# Shaping a nanobody against an HD-GYP domain-containing protein

Target, from Gammaproteobacteria (possibly a single domain): MAEATGRKPPEEVKKPEYSYTANALIEAYDVISRSRRYEQGAPLALGIADLNAYCEQYELPVERYIFNAVIFDLDNQFIDEAYKKMKKKSA

Starting nanobody: QLQLVESGGGLVQAGGSLRLSCTASGSTYSMGWFRQGPGKEREFVAYIRLSGGSTYYADSVKGRFTISRDNAKNTLYLQMNSLKSEDTAVYYCAALGIRDGPAQLVWGKGTRVTVSS

Here is the predicted structure of the unmutated complex.
């Protein structure tokens, strides 16, 4: 590191490339979904607290309200697909 | 395999308007537009949810750009008004969703928009 303060928490050292890659939204969803809870084998939806925990550790690739909307949209799709599979397993 | 094909790019004078289209060849997903200016990474422009049709915009384009979708035609649109030179970029259509696996992000090949003064 050519700069003198590589070990303190400057943006360059700890900041992910959130502002430059659309893939960061998918990566964020994958990380957040690792905290998913289940009841009786059925997945529970992610909550705002799960997103808040992510945002405390990572810089976001978009503004927070956009981030929330995209992550919850992906989670809604996941939950809908899981519900459909549970209903079809008896067939 | 989902494929996305953008069209509608071109050269336009500042203050002008342009409409981009993106036709999807498969299942419907939530969709959005991203753009990549010279020497930059792709950045978010606009997003529309699959269900309910809620829309979201980057601050830099709010009030000037409108995202919409025709589900019957499987086509996403971006109406761009009051164009500025800083809007010059390759615009990419993207689809985001979960279908029988991990979350996926699929890109089109892009359409170039050049805004001249």
């Amino acid at each position: 590191m050519a700069e003198a303060t590589g070990r303190k928490p400057p943006e360059e050292v700890k900041k992910p490339e959130y502002s430059y890659t659309a893939n960061a939204l998918i990566e964020a969803y994958d990380v957040i979904s690792r905290s998913r809870r289940y009841e009786q084998g059925a997945p529970l939806a992610l909550g705002i607290a799960d997103l808040n925990a992510y945002c405390e550790q990572y810089e976001l690739p978009v503004e927070r309200y956009i981030f929330n909307a995209v992550i919850f949209d992906l989670d809604n799709q996941f939950i809908d697909e899981a519900y459909k599979k549970m209903k079809k397993k008896s067939a | 395999q989902l494929q996305l094909v953008e069209s509608g790019g071109g050269l336009v004078q500042a203050g002008g308007s342009l409409r981009l289209s993106c036709t999807a060849s498969g299942s419907t997903y939530s969709m959005g537009w991203f753009r990549q200016g010279p020497g930059k990474e792709r950045e978010f422009v606009a997003y529309i949810r699959l269900s309910g049709g809620s829309t979201y915009y980057a601050d830099s384009v709010k009030g000037r750009f409108t995202i919409s979708r025709d589900n019957a035609k499987n086509t996403l649109y971006l109406q761009m008004n009051s164009l500025k030179s800083e809007d010059t970029a390759v615009y990419y259509c993207a689809a985001l969703g979960i279908r029988d696996g991990p979350a996926q992000l699929v890109w089109g090949k892009g359409t170039r928009v050049t805004v001249s003064s």

The target site is mostly helical, combining hydrophobic residues such as Ala22, Ile26, Val70 and Phe78 with polar Asp73, Gln77 and Glu81. Numbering is sequential along each chain, not by an antibody scheme. All structures and binding effects here are computed rather than measured. Each variant makes substitutions in the incumbent, the best nanobody so far, and is compared with it.

## 1. Q104M+L105I

Gln104 grazes target Ile26, while Leu105 rests against target Ala22, Asn23 and Ile26. What do methionine and isoleucine do?

Prediction: They are tolerated, and the incumbent stays. Met104 remains peripheral, and Ile105 keeps the hydrophobic contacts but loses target Asn23, which appears dispensable.

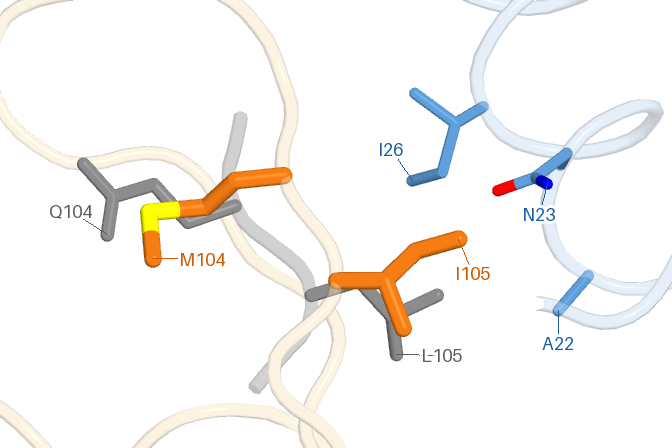
Q104M+L105I beside target Ala22, Asn23 and Ile26, with old side chains gray, new ones orange and target residues blue. Dashes in these pictures mark polar contacts in a single prediction; the text goes by what most predictions agree on, which may be fewer bonds.

## 2. Y56F+L96N+G97V

Tyr56 lies against target Tyr65 and Ala69, while Leu96 and Gly97 brush target Leu74 and Gln77. How does this variant fare?

Prediction: It is severely damaging. No reliable binding arrangement emerges, so contacts cannot identify the cause.

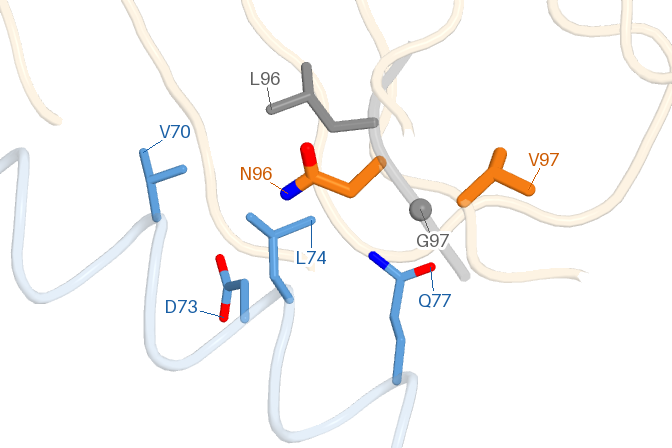
L96N+G97V near target Val70, Asp73, Leu74 and Gln77.

## 3. R49S+L96F

Arg49 contacts target Asp73 and hydrogen-bonds to the backbone of target Ala69. Leu96 skims target Val70, Leu74 and Gln77. What follows from replacing both?

Prediction: The modelled interaction gets weaker. Phe96 reaches target Leu25 and Ile26, but Ser49 hardly meets the target, and binder Ile98 loses its backbone hydrogen bond to target Gln77. Either substitution could be responsible.

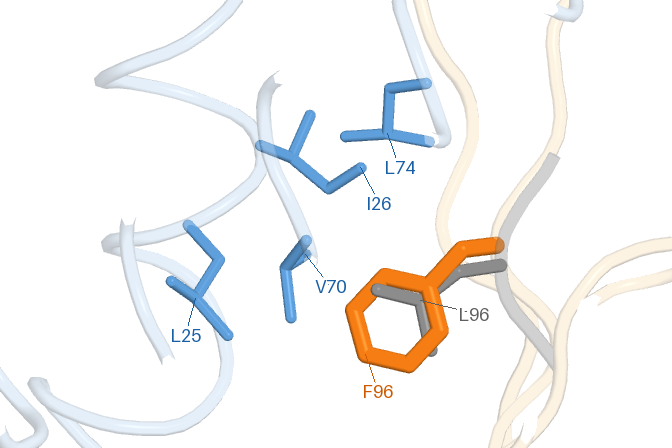
L96F among target Leu25, Ile26, Val70 and Leu74.

## 4. R49I

Can isoleucine stand in for Arg49 against target Ala69 and Asp73?

Prediction: It is tolerated, without displacing the incumbent. Ile49 still presses against target Asp73, suggesting that bulk matters more here than the lost hydrogen bond.

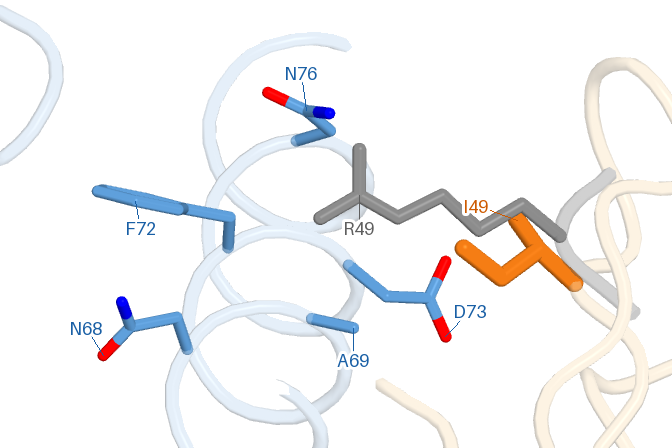
R49I beside target Ala69, Phe72 and Asp73.

## 5. D100G

Asp100 forms a salt bridge with target Lys85 but sits near the like charge of target Glu81. What does removing its side chain do?

Prediction: The substitution is damaging. Gly100 gains a backbone hydrogen bond to target Glu81, which may not repay the lost salt bridge in this setting.

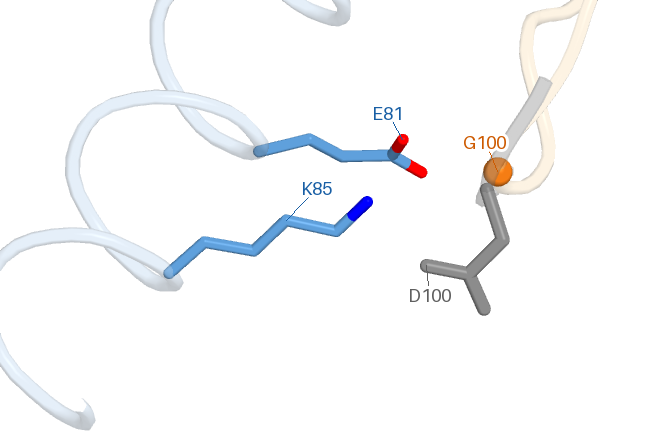
D100G with target Glu81 and Lys85.

## 6. D100G+Q104V

What if Asp100, beside target Glu81 and Lys85, is replaced together with Gln104, which grazes target Ile26?

Prediction: The pair is advantageous and becomes the incumbent. Gly100 again bonds to target Glu81, and binder Ile98 gains packing against target Gln77. Valine makes the difference from variant 5 despite scarcely contacting the target, perhaps by restraining a loop that glycine loosens.

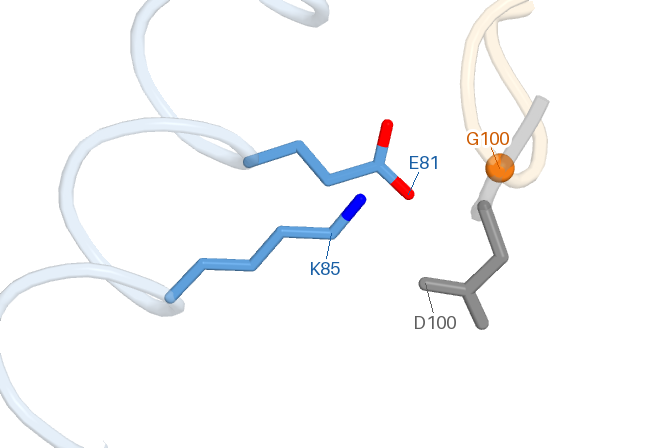
D100G with target Glu81 and Lys85.

## 7. T28D+R99E+P102I

Thr28 and Pro102 lack steady target contacts, and Arg99 only brushes target Glu81. Does changing them matter?

Prediction: The modelled interaction gets stronger, and all three carry forward. The new residues stay peripheral, but binder Arg49 gains a salt bridge to target Asp73 and binder Leu50 meets target Gln77. The benefit may be indirect, and no single substitution can be credited.

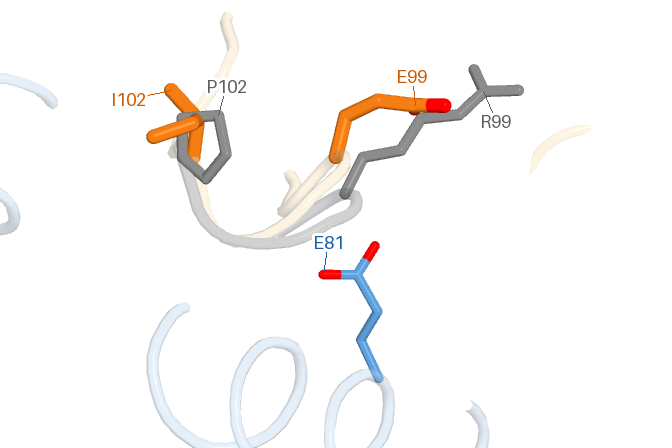
R99E+P102I near target Glu81, with the old binder laid onto the new pose.

## 8. L96F

Leu96 now rests on target Ile26, and its backbone hydrogen-bonds to target Gln77. How does phenylalanine alone fare?

Prediction: It is advantageous, giving a new incumbent. Phe96 keeps those contacts and adds target Ala22, Leu25 and Val70, probably filling this hydrophobic patch more completely. That casts suspicion on R49S in variant 3, although the background differed.

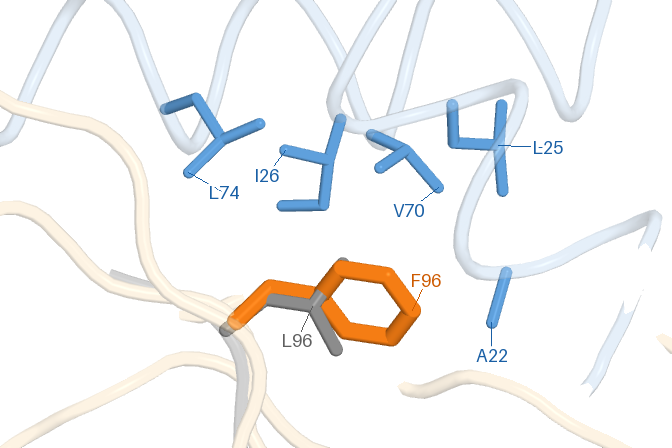
L96F among target Ala22, Leu25, Ile26 and Val70.

## 9. Y56I+E99K+V104P

Tyr56 covers target Tyr65, Ile66 and Ala69. Glu99 skims target Glu81, and Val104 skims target Ile26. What happens when all three change?

Prediction: The modelled interaction gets much weaker. Ile56 loses target Ile66, Lys99 stays marginal and Pro104 makes no steady contact. Ring loss, charge reversal or proline's backbone constraint could each contribute.

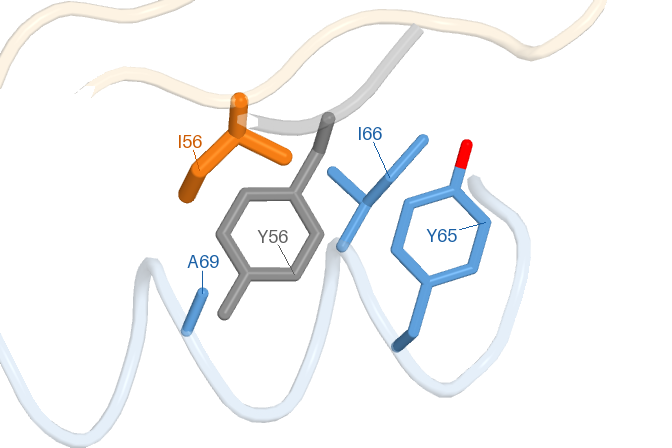
Y56I against target Tyr65, Ile66 and Ala69.

## 10. L105V

Leu105 sits against target Ala22 and Ile26. What does a shorter side chain do?

Prediction: Valine is tolerated but not carried forward. It retains only target Ile26, while binder Ala103 gains contact with target Leu74, possibly compensating.

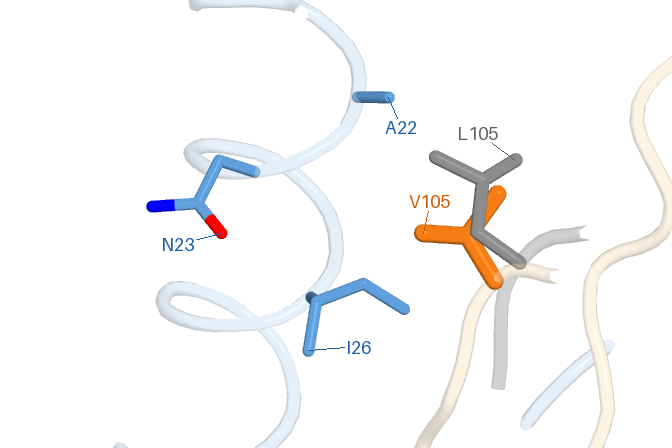
L105V beside target Ala22, Asn23 and Ile26.

## 11. Y29M

Binder Tyr29 lightly contacts target Gln77. How does methionine compare?

Prediction: The modelled interaction is essentially unchanged, and the incumbent stays. Met29 makes the same glancing contact, so the ring seems to contribute little.

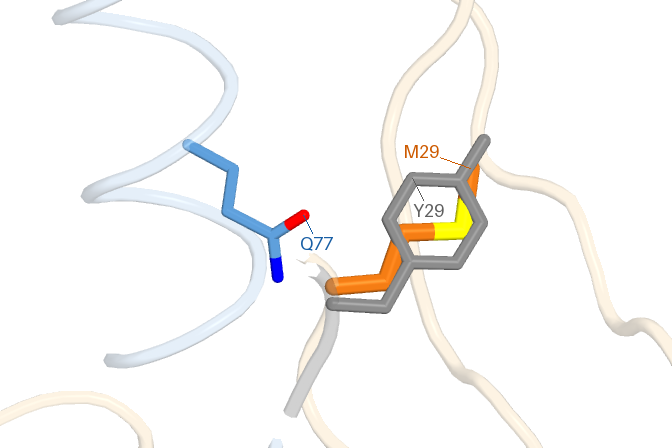
Y29M near target Gln77.

## 12. R49N+F96L+V104Q

Arg49 pairs with target Asp73, Phe96 covers the hydrophobic patch, and Val104 grazes target Ile26. What comes of asparagine plus two reversions?

Prediction: The combination is damaging. Asn49 loses the salt bridge, and all three new residues touch the target only lightly. Lost packing and charge pairing are plausible causes.

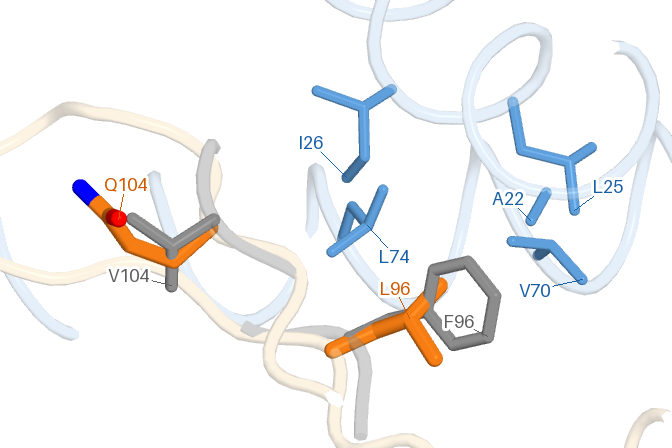
F96L+V104Q near target Ala22, Leu25, Ile26 and Val70.

## 13. R49A+F96L+V104Q

With the same reversions near target Ile26, what if alanine replaces Arg49 opposite target Asp73?

Prediction: Again the modelled interaction gets weaker. Ala49 contacts target Asp73 without a salt bridge, and Leu96 keeps only target Ile26. The shared reversions may explain much of both declines.

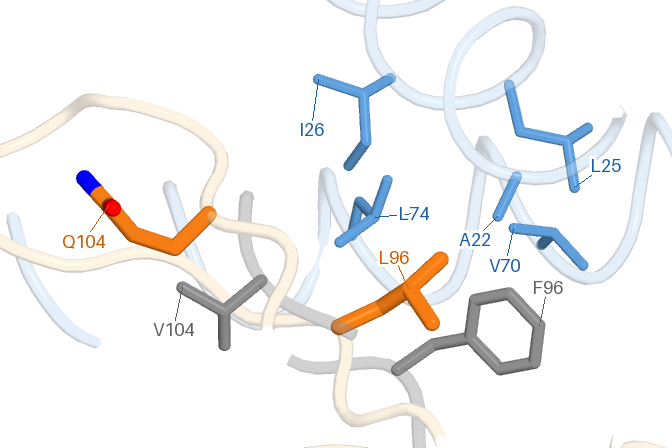
F96L+V104Q near target Ala22, Leu25, Ile26 and Val70.

## 14. I98F+G101K

Ile98 nestles among target Tyr29, Leu74, Gln77 and Phe78, while Gly101's backbone hydrogen-bonds to target Glu81. How do larger residues fare?

Prediction: They are severely damaging. Phe98 keeps the same neighbors and Lys101 reaches target Phe78, but binder positions 100 and 101 lose their backbone bonds to target Glu81. The added bulk may distort the loop.

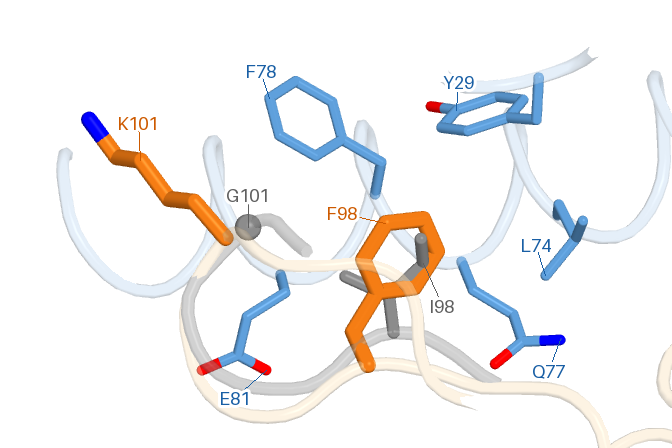
I98F+G101K among target Tyr29, Leu74, Gln77, Phe78 and Glu81.

## 15. Y29M+Y47W+I48T

Tyr47 lies on target Ala69 and Val70 and hydrogen-bonds to target Asp73. Binder Tyr29 and Ile48 brush target Gln77 and Asp73, respectively. What does this variant do?

Prediction: The modelled interaction gets far weaker. Trp47 keeps only target Val70, Thr48 has no steady contact, and binder Leu50 loses its backbone bond to target Asp73. Since Y29M alone is tolerated, the other substitutions are likelier causes.

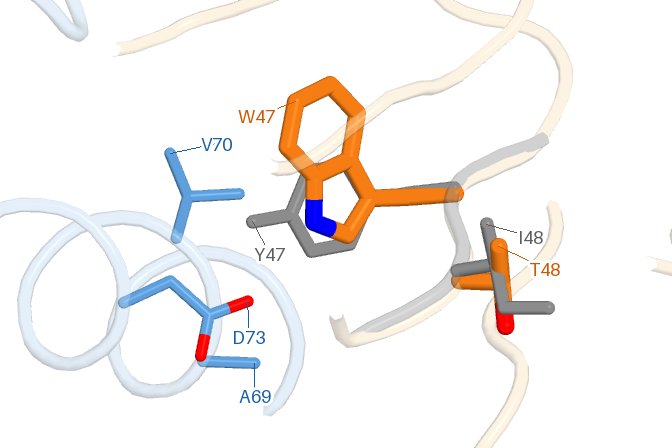
Y47W+I48T beside target Ala69, Val70 and Asp73.

## 16. F96L+L105G

Phe96 and Leu105 both contact target Ala22 and Ile26. What follows from shrinking them together?

Prediction: The pair is damaging. Leu96 and Gly105 make only glancing contacts, probably leaving the hydrophobic patch poorly covered.

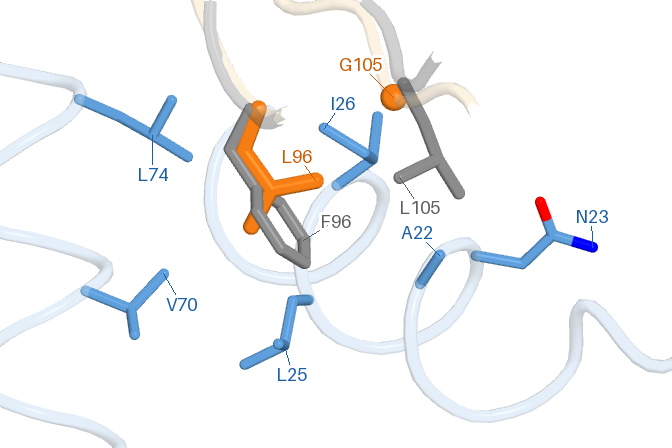
F96L+L105G near target Ala22, Leu25, Ile26 and Val70.

## What this target wants

Variant 8 is the overall best, carrying T28D+L96F+R99E+D100G+P102I+Q104V. Its interface is confidently modelled, and its predicted interaction is much stronger than the starting nanobody's.

Final nanobody: QLQLVESGGGLVQAGGSLRLSCTASGSDYSMGWFRQGPGKEREFVAYIRLSGGSTYYADSVKGRFTISRDNAKNTLYLQMNSLKSEDTAVYYCAAFGIEGGIAVLVWGKGTRVTVSS

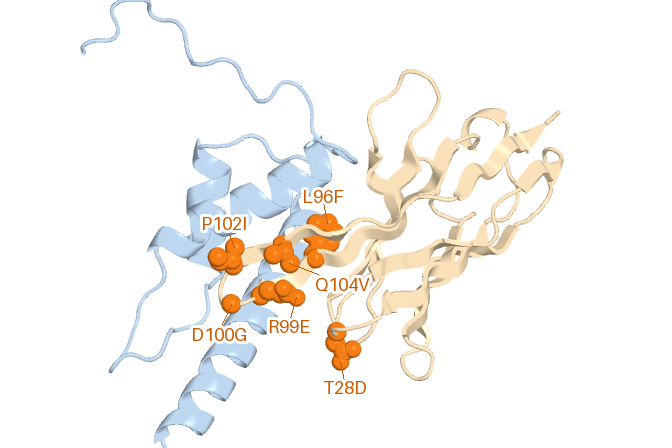
The final complex, with the target pale blue, the binder pale orange and side chains differing from the start as orange spheres.

The predictions favor aromatic Phe96 on the target's Ala22, Leu25, Ile26 and Val70 patch, supported by an aliphatic side chain at binder position 105. Around target Asp73, they favor hydrogen-bonding Tyr47 and salt-bridging Arg49, although isoleucine at 49 is tolerated in the starting design. Binder Tyr56 and Ile98 supply further packing, while Gly100 and Gly101 offer backbone hydrogen bonds to target Glu81.

Context matters: Gly100 is favored alongside Val104 but not alone. The combinations to avoid are those that strip side chains from the hydrophobic patch, disrupt bonding to target Asp73, or enlarge binder positions 98 and 101 together.